# Reading an antibody interface, swap by swap

The target is a DUF721 domain-containing protein from Bacteroidia, or possibly one domain of it.

Target sequence: MRRSNTQNLGQLLKDFVRDQRIDGKMKELEVVGHCQEMLGQTMGRYLRHISVKDGVLYLDLESSVVRSELMMLREELRARLNEKMGEEVIRKVVLR

Starting antibody Fv, with VH and VL each numbered sequentially: VH: EVQLQQSGPELVKPGASVKISCKTSGYTFTSGSMYWVKQSLGKSLEWIGGNIIVDDETTYKQFFKGKATLTVDKSSSTAYMELRSLTSEDSAVYYCARASLLNGDAMDFWGQGTSVTVSS VL: DIVMTQSQKFMSTSVGDRVSVTCKSSQNVGRYLAWYQQKPGQSPKALIYSADTRFSGVPDHFTGSGSGTDFTLTISNVQSADLAEYFCQQYNSDPYTFGGGTKLEIK

The predicted pose of the binder on its target:
């Protein structure tokens, strides 16, 4: 099936943007899952929320002591998550 | 380099107590948990319990409540296990093992082991 | 307590072969499963956590797989240095429990 030149180009661009947006969302969900598994059940008690936005991993923690200790491990966490993903998905880790 | 150095072998009489130390270096002691594992001759590994150091929590396998006391000294980065009322069933190699905050509770570094022999 | 079963107590293989060590849990442990290696006269050494993630410095011929109740440690291109006993461990639920071990022998 052949689209018209104008409609075909516009539709191809929309399809590409949609596919990239869906792929990005799937990668974000995947890295959140890896992070939850990595931190385990003990840490999970203090973890209110994990999210990823624009390559930044946000960890919302219920304990200031846990936040302080994990702060020193942010680069290691970032590196392990990216290794698990096979690419540089996370550029920064923020603890809130 | 992360190192867990345990105290030396113990030869003790039935009914006595022993206190095993596990001195750590090369990491921030409070950034993980310290677990203890028993290995009797010819048997599998048995989890005793541990200290979740970041929040001052201690957990025990039910069998070891009353037998073992698990403590930490943050100022010296040392974990301790005291075993009391020793019997021949307590003869084993005891390991301390660390879990970092990033490995869940899987144990990434293990001490060299402390042999405890209970003899009459 | 969650019982971890390694049905093969001994496995014999040759250098260069591929071997699979199995581990079953009596309850669903998700992916909270670790593998340890213990060579004769040594303390256990960490291989795998989260069912399939290698600890730093672990050679890539060790591969973990599985979730839930059925787990496998695969050793591809077996080396003479892989002569050891292998233990699985669940860390999903307190108390954490180990499998009985699988002793790998090299011919």
């Amino acid at each position: 099936m052949r689209r018209s030149n104008t409609q075909n180009l516009g539709q191809l661009l929309k399809d590409f943007v949609r596919d990239q947006r869906i792929d990005g969302k799937m990668k974000e969900l995947e890295v959140v899952g890896h992070c939850q598994e990595m931190l385990g059940q003990t840490m999970g008690r203090y973890l209110r929320h994990i999210s990823v936005k624009d390559g930044v991993l946000y960890l919302d923690l219920e304990s200031s002591v846990v936040r302080s200790e994990l702060m020193m491990l942010r680069e290691e966490l970032r590196a392990r998550l990216n290794e698990k993903m096979g690419e540089e998905v996370i550029r920064k880790v923020v603890l809130r | 380099e992360v190192q867990l150095q345990q105290s030396g072998p113990e030869l003790v009489k039935p009914g006595a107590s022993v206190k095993i130390s596990c001195k750590t270096s090369g990491y921030t002691f409070t950034s993980g948990s310290m677990y203890w594992v028993k290995q009797s001759l010819g048997k599998s590994l048995e989890w005793i319990g541990g200290n979740i150091i970041v929040d001052d929590e201690t957990t025990y396998k039910q069998f070891f409540k009353g037998k073992a006391t698990l403590t930490v000294d943050k100022s010296s980065s040392t974990a301790y296990m005291e075993l009391r009322s020793l019997t021949s069933e307590d003869s084993a190699v005891y390991y301390c093992a660390r879990a970092s905050l990033l490995n869940g509770d899987a144990m990434d570094f293990w001490g060299q082991g402390t042999s405890v022999t209970v003899s009459s | 307590d969650i019982v971890m079963t390694q049905s093969q107590k001994f496995m014999s293989t040759s250098v260069g072969d591929r071997v699979s060590v199995t581990c079953k849990s009596s309850q669903n442990v998700g992916r909270y499963l670790a593998w340890y290696q213990q060579k004769p006269g040594q303390s256990p050494k960490a291989l795998i956590y989260s069912a399939d993630t290698r600890f730093s410095g672990v050679p890539d011929h060790f591969t973990g797989s599985g979730s839930g109740t059925d787990f496998t440690l695969t050793i591809s291109n077996v080396q003479s240095a892989d002569l050891a006993e292998y233990f699985c461990q669940q860390y999903n639920s307190d108390p954490y429990t180990f499998g009985g071990g699988t002793k790998l022998e090299i011919k």

The structures and binding effects below all come from computer prediction, so treat them as plausible estimates that have not been measured.

## 1. VH p.Ser33Asn

The swap p.Ser33Asn, in CDR-H1, is expected to help. The serine has no stable contact with the target, and the longer asparagine only grazes the target's Thr42. Meanwhile, VH Val54 stops packing against the target's Glu69, and VH Leu101 loses its hold on Glu69 and Leu73. These contacts do not explain the gain, but the variant becomes the working design.

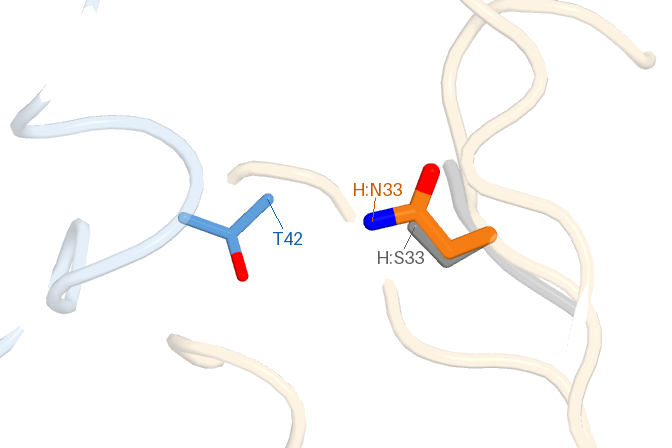
VH p.Ser33Asn near the target's Thr42, with the old side chain in gray, the new one in orange and the target in blue. Throughout, dashed lines are the polar contacts of just the one model drawn; some don't hold up in repeat predictions, and the text doesn't count them.

## 2. VH p.Val54Phe + p.Gly104Ile

With p.Val54Phe in CDR-H2 and p.Gly104Ile in CDR-H3, computed binding goes down sharply. In the working design, VH Val54 rests against the target's helical Val65 and Val66, while VH Gly104 makes a backbone-to-backbone hydrogen bond with the target's Met38.

The variant cannot be placed on the target with confidence, so there are no new contacts to read. Both swaps add bulk where the chains already meet, which makes crowding a plausible cause, though either or both could be responsible. Neither is kept.

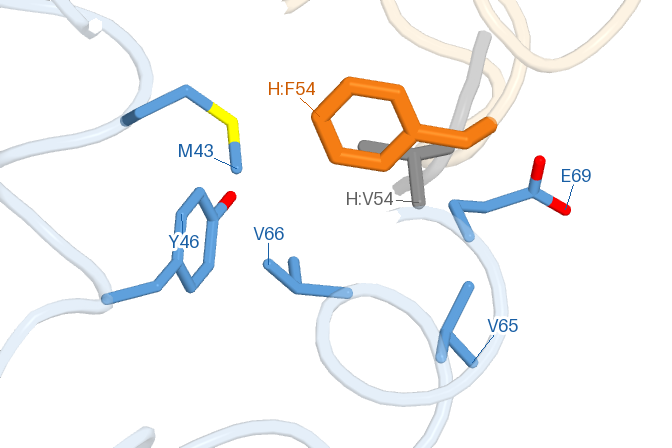
VH p.Val54Phe with the target's Met43, Tyr46, Val65, Val66 and Glu69.

## 3. VH p.Leu101Ala

Trimming CDR-H3 with p.Leu101Ala is expected to hurt badly. The leucine packs against the target's Met43, and with alanine in its place the prediction finds no convincing binding arrangement. Leucine and methionine are natural nonpolar partners, and alanine's lone methyl group probably cannot fill the same space. Since this is the only change, it is good evidence that the side chain matters. Leucine stays.

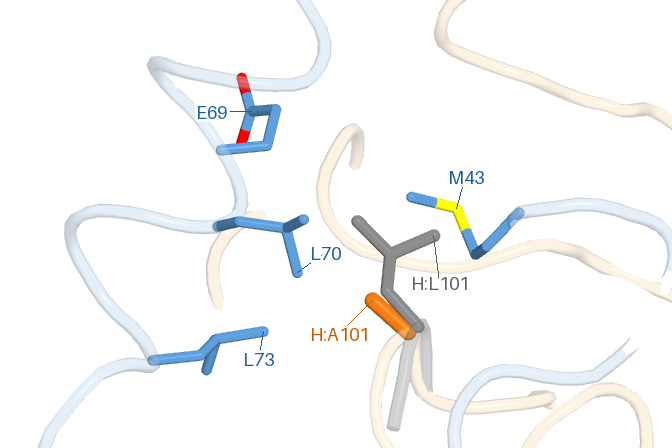
VH p.Leu101Ala, laid onto the earlier design's pose, with the target's Met43, Glu69, Leu70 and Leu73.

## 4. VH p.Asp55Thr

Computed binding goes up substantially with p.Asp55Thr in CDR-H2. The aspartate forms a salt bridge with the target's Arg45, and both hydrogen-bonds to and packs against its Tyr46. Threonine keeps only the packing.

Other contacts shift too. VH Glu57 picks up a hydrogen bond to Tyr46, the backbone of VH Ser31 bonds to the target's Glu69, and VH Val54 packs against Glu69 again. VH Leu102 stops packing against the target's Arg80.

Why would giving up a salt bridge help? A carboxylate is costly to pull out of water, and VH Glu57 already offers Arg45 a negative partner. A small neutral residue may therefore let the loop settle more comfortably. Thr55 joins the working design.

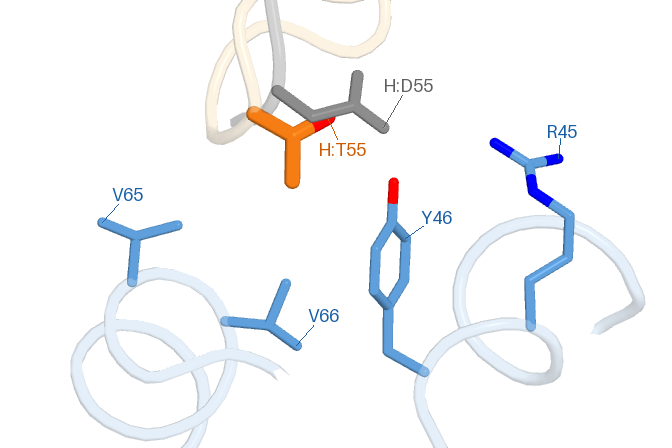
VH p.Asp55Thr with the target's Arg45, Tyr46, Val65 and Val66.

## 5. VH p.Leu101Ala + VL p.Tyr91His

Combining p.Leu101Ala in CDR-H3 with p.Tyr91His in CDR-L3 sends computed binding far down. VH Leu101 now packs against the target's Met43, Glu69 and Leu70, whereas alanine merely brushes Met38, Leu39, Met43, Leu70 and Leu73. VL Tyr91 lightly touches the target's Gln41, and histidine makes no lasting contact.

New hydrogen bonds link VH Asp105 and VL Tyr96 to the target's Gln41, and VL Tyr32 to its Gln36 backbone. Against that, VH Val54 leaves Val66, VH Asn103 loses its backbone bond to Met38, and VL Asn92 loses its bond to Gln41. Step 3 makes the missing leucine the likely cause, while the histidine's own effect is unknown. Both swaps are dropped.

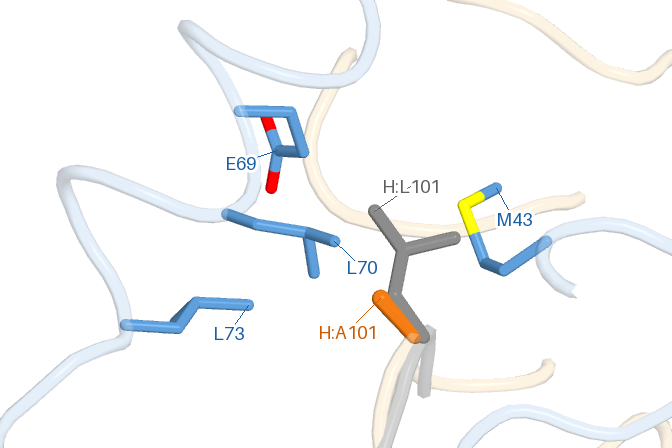
VH p.Leu101Ala with the target's Met43, Glu69, Leu70 and Leu73.

## 6. VH p.Ser100His + VL p.Asp94Glu

Together, p.Ser100His in CDR-H3 and p.Asp94Glu in CDR-L3 are expected to help. The serine has no stable partner, but the histidine ring packs against the target's Leu73. At VL position 94, neither acid keeps a contact with the target. Elsewhere, VL Tyr96 gains a hydrogen bond to the target's Thr42, and VH Leu101 stops packing against its Leu70.

Covering more of a nonpolar side chain is a reasonable explanation, but the swaps are not tested separately, so the credit belongs to the pair. Both go into the working design.

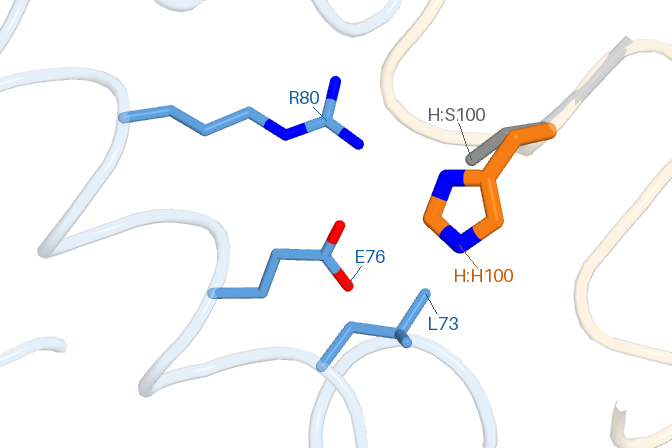
VH p.Ser100His with the target's Leu73, Glu76 and Arg80.

## 7. VL p.Ser50Asn

The CDR-L2 swap p.Ser50Asn leaves computed binding about level. Serine only skims the target's Glu37, while asparagine packs against it and hydrogen-bonds to its backbone. The new bond may simply replace one that the same groups would make with water. The working design keeps serine.

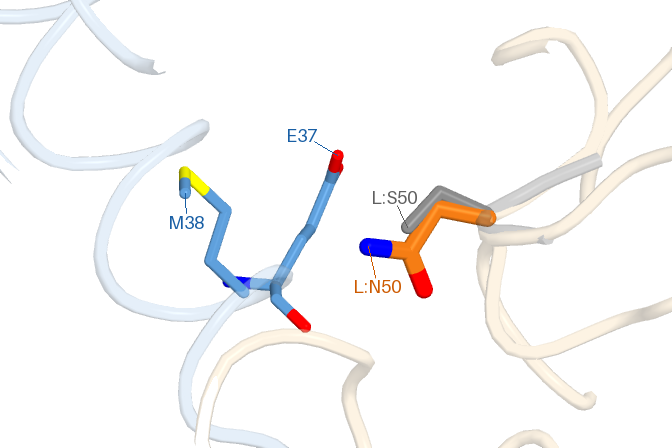
VL p.Ser50Asn with the target's Glu37 and Met38.

## 8. VL p.Tyr96Asn

Little change is expected from p.Tyr96Asn in CDR-L3. The shorter asparagine loses the tyrosine's hydrogen bond to the target's Thr42 and finds no replacement. That bond, which appeared in step 6, thus seems dispensable, perhaps because VH Asp105 also bonds to Thr42. The swap is not adopted.

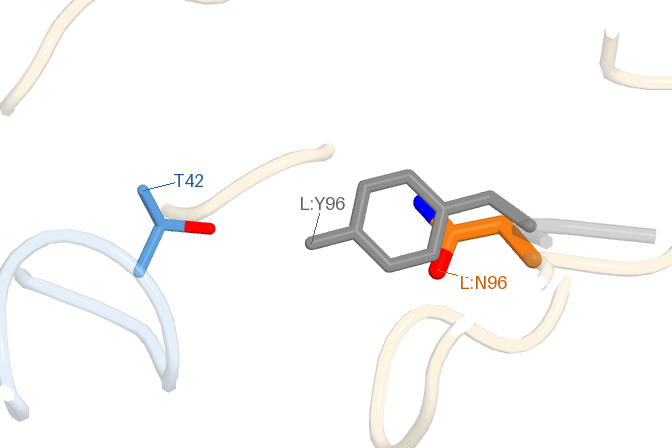
VL p.Tyr96Asn with the target's Thr42.

## 9. VL p.Arg31Asn

With p.Arg31Asn in CDR-L1, computed binding holds roughly steady. The arginine packs against the target's Glu37 and forms a salt bridge with it, but also lies near the positive charge of the target's Lys84. Asparagine keeps the packing and makes a neutral hydrogen bond to Glu37. Losing an attraction and a repulsion together may come out even. Arginine remains.

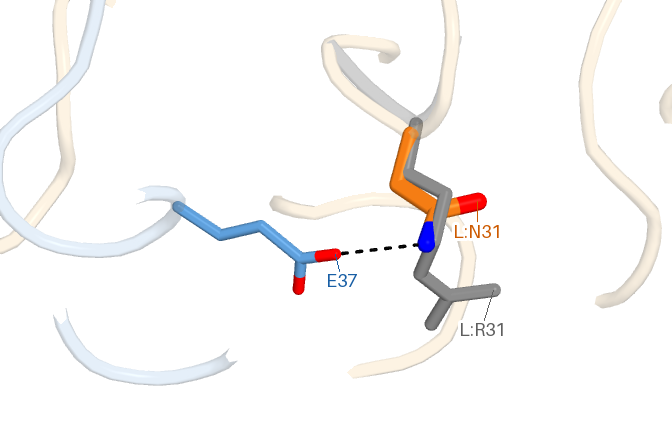
VL p.Arg31Asn with the target's Glu37.

## 10. VH p.Glu57Gln

Neutralizing a CDR-H2 charge with p.Glu57Gln is expected to make little difference. Glutamine has nearly the shape of glutamate and retains the hydrogen bond to the target's Tyr46, but the salt bridge to its Arg45 disappears. Together with step 4, this suggests that Arg45 does not need an acidic partner. The working design is unchanged.

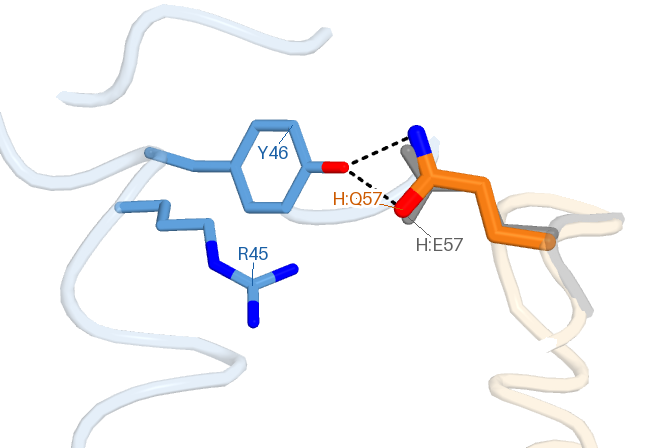
VH p.Glu57Gln with the target's Arg45 and Tyr46.

## 11. VL p.Tyr49Asn

The framework swap p.Tyr49Asn, just before CDR-L2, barely moves computed binding. Tyrosine hydrogen-bonds to the target's Arg80, and asparagine, with its shorter reach, has no consistent contact. A bond to a long, flexible side chain that water can readily satisfy may be worth little. Tyr49 is retained.

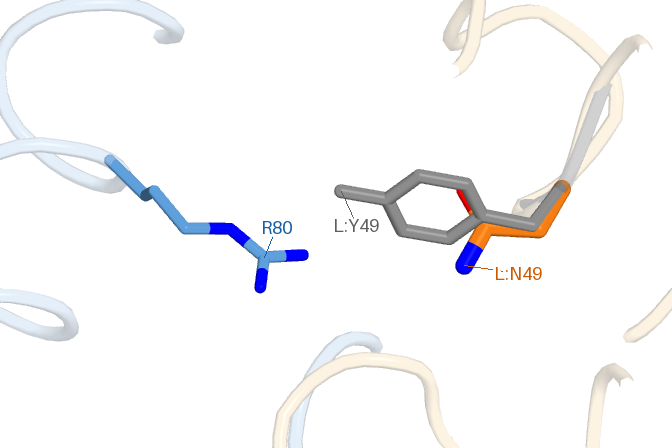
VL p.Tyr49Asn with the target's Arg80.

## 12. VH p.Thr30Asn

Computed binding stays about the same with p.Thr30Asn in CDR-H1. The threonine's hydrogen bond to the target's Glu69 gives way to a glancing touch, and the backbone bond from VH Ser31 to Glu69 goes as well. Apparently this loop's polar hold on Glu69 is not essential. The swap is set aside.

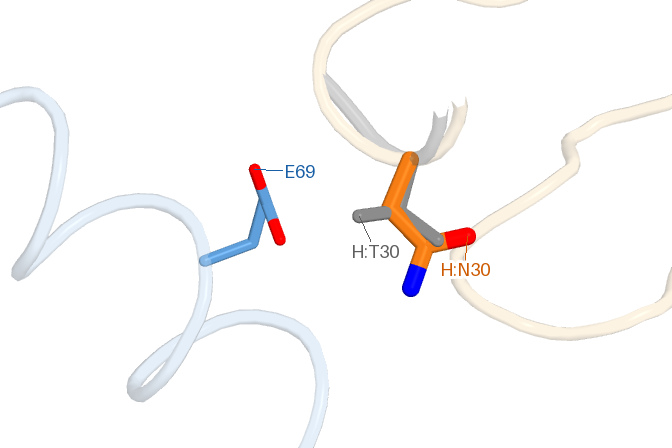
VH p.Thr30Asn with the target's Glu69.

## 13. VH p.Asn103Phe + p.Gly104Leu

The neighboring CDR-H3 swaps p.Asn103Phe + p.Gly104Leu are expected to hurt a great deal. Both original residues use their backbones to hydrogen-bond with the backbone of the target's Met38. Afterward, phenylalanine packs against the target's Arg80 and leucine against its Leu39, and the Met38 bonds are gone. Arg80 also loses its hydrogen bonds to the backbone of VH Leu102 and to VL Tyr49.

Backbone pairing needs a close approach and precise geometry, which the larger side chains probably disturb. Glycine can also adopt bends that other residues find difficult. Both this step and step 2 replace Gly104, though neither isolates it. The pair is discarded.

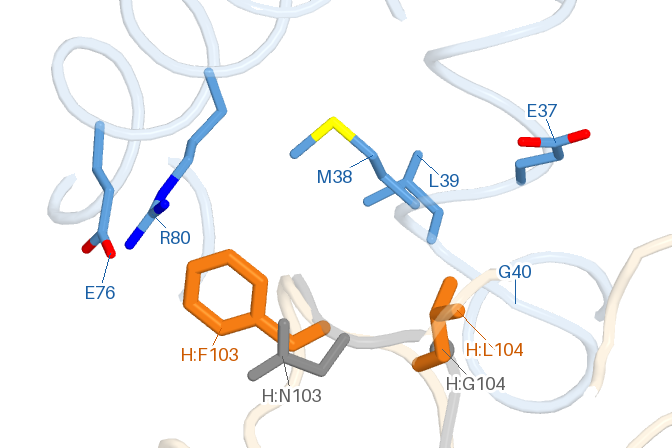
VH p.Asn103Phe + p.Gly104Leu with the target's Glu37, Met38, Leu39, Gly40, Glu76 and Arg80.

## 14. VH p.Thr55Ser

In CDR-H2, p.Thr55Ser has no clear effect on computed binding. Threonine packs against the target's Tyr46, whereas serine hydrogen-bonds to it, and VH Val54 loses its packing against the target's Val65. Since serine does about as well without the methyl group, the gain in step 4 probably owes more to removing aspartate than to anything unique to threonine. Thr55 stays.

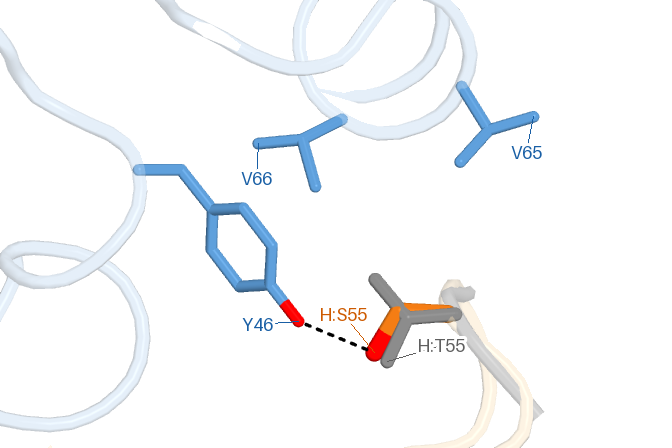
VH p.Thr55Ser with the target's Tyr46, Val65 and Val66.

## 15. VL p.Arg31His

The CDR-L1 swap p.Arg31His is expected to be roughly neutral. Like asparagine in step 9, histidine packs against the target's Glu37 and hydrogen-bonds to it. The salt bridge and the like-charge encounter with the target's Lys84 both disappear, again perhaps offsetting each other. The working design keeps arginine.

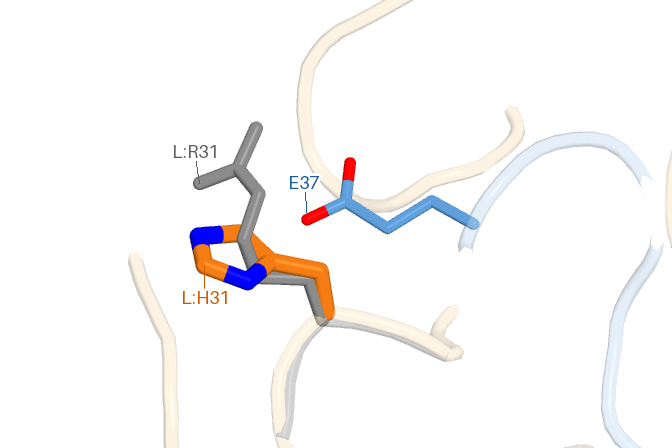
VL p.Arg31His with the target's Glu37.

## 16. VH p.Ser31Thr

Adding a methyl group to CDR-H1 with p.Ser31Thr leaves computed binding essentially where it is. The serine's backbone hydrogen bond to the target's Glu69 is exchanged for threonine packing against the same residue. As in step 12, the exact way this loop meets Glu69 seems to matter little. Serine is kept.

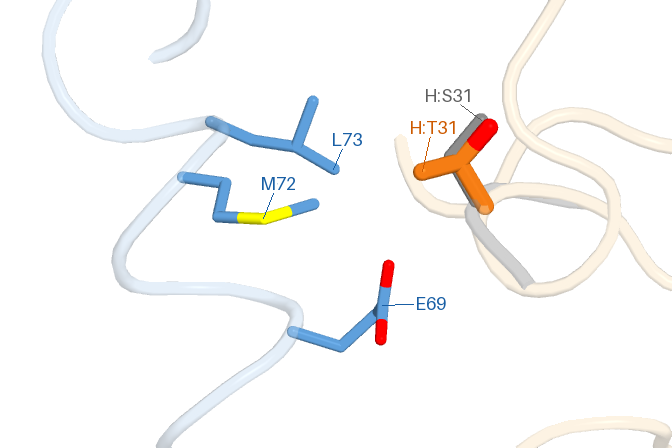
VH p.Ser31Thr with the target's Glu69, Met72 and Leu73.

## 17. VL p.Arg31Tyr

No real shift in computed binding follows from p.Arg31Tyr in CDR-L1. Tyrosine packs against the target's Glu37 with neither a salt bridge nor a hydrogen bond. Arginine, asparagine, histidine and tyrosine all share that packing and fare alike, so the position appears to have no particular need for charge or hydrogen bonding. The swap is not carried forward.

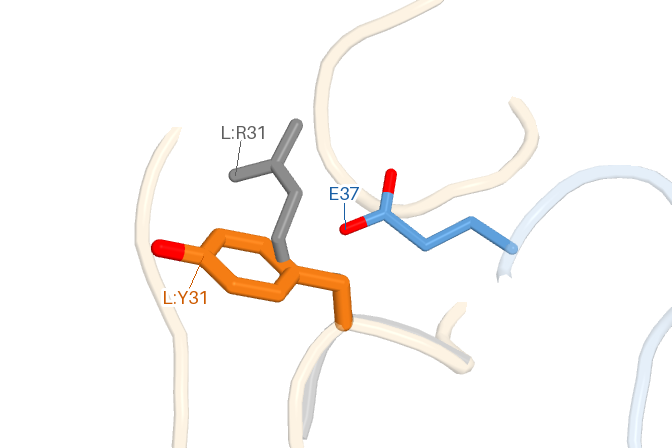
VL p.Arg31Tyr with the target's Glu37.

## 18. VH p.Thr28Pro + VL p.Thr53Asn

Pairing p.Thr28Pro in CDR-H1 with p.Thr53Asn in CDR-L2 gives about the same computed binding. VH Thr28 only brushes the target's Glu69, and proline lets that contact go. At VL position 53, asparagine preserves the threonine's hydrogen bond to the target's Lys84, as both offer an oxygen to accept it. So little changes at the interface that the flat result is easy to understand. Neither swap is kept.

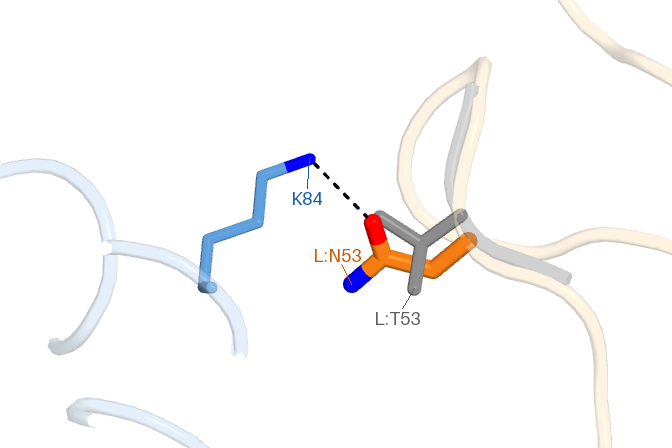
VL p.Thr53Asn with the target's Lys84.

## The best design

The best design is the one from step 6, carrying VH p.Ser33Asn + p.Asp55Thr + p.Ser100His and VL p.Asp94Glu. Its computed binding is far above that of the starting antibody, and its interface is predicted with confidence.

Final sequence: VH: EVQLQQSGPELVKPGASVKISCKTSGYTFTSGNMYWVKQSLGKSLEWIGGNIIVTDETTYKQFFKGKATLTVDKSSSTAYMELRSLTSEDSAVYYCARAHLLNGDAMDFWGQGTSVTVSS VL: DIVMTQSQKFMSTSVGDRVSVTCKSSQNVGRYLAWYQQKPGQSPKALIYSADTRFSGVPDHFTGSGSGTDFTLTISNVQSADLAEYFCQQYNSEPYTFGGGTKLEIK

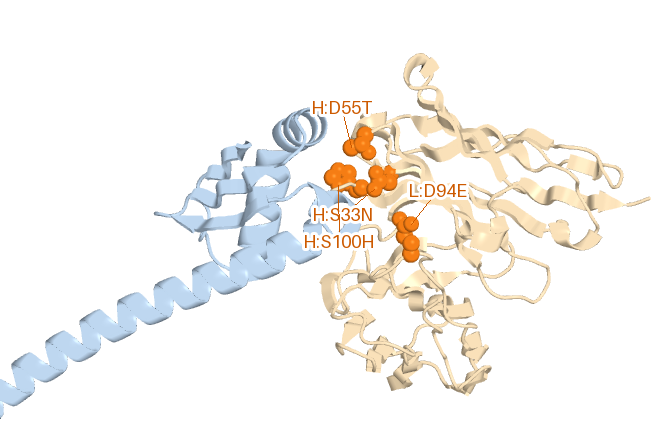
The whole final complex, with the target in pale blue, the antibody in pale orange and the side chains that differ from the start as orange spheres.

## What this target wants

The predictions favor a CDR-H3 that covers the nonpolar side chains of the target's helices. The clearest requirement is a substantial hydrophobic residue at VH position 101, where leucine meets the target's Met43, Glu69 and Leu73. VH Leu102, never varied, extends the patch across the target's Leu73, Glu76 and Leu77. VH His100 adds a ring against Leu73, although its benefit is seen only as part of a pair.

Next to this patch, the predictions favor keeping VH Asn103 and Gly104, whose backbones pair with the target's Met38. In CDR-H2, they favor a small neutral residue, threonine or serine, at VH position 55 beside the target's Tyr46, with VH Val54 left against Val65 and Val66. Asparagine is preferred to serine at VH position 33, for reasons the contacts leave unclear.

The surrounding polar contacts are more forgiving. VH positions 30, 31 and 57 and VL positions 31, 49, 50 and 96 each accept a different side chain with little predicted change, and an added hydrogen bond or salt bridge is no guarantee of a gain.

What the predictions argue against is shrinking VH Leu101 to alanine, putting aspartate back at VH position 55, and adding bulk at VH position 104 together with position 54 or 103.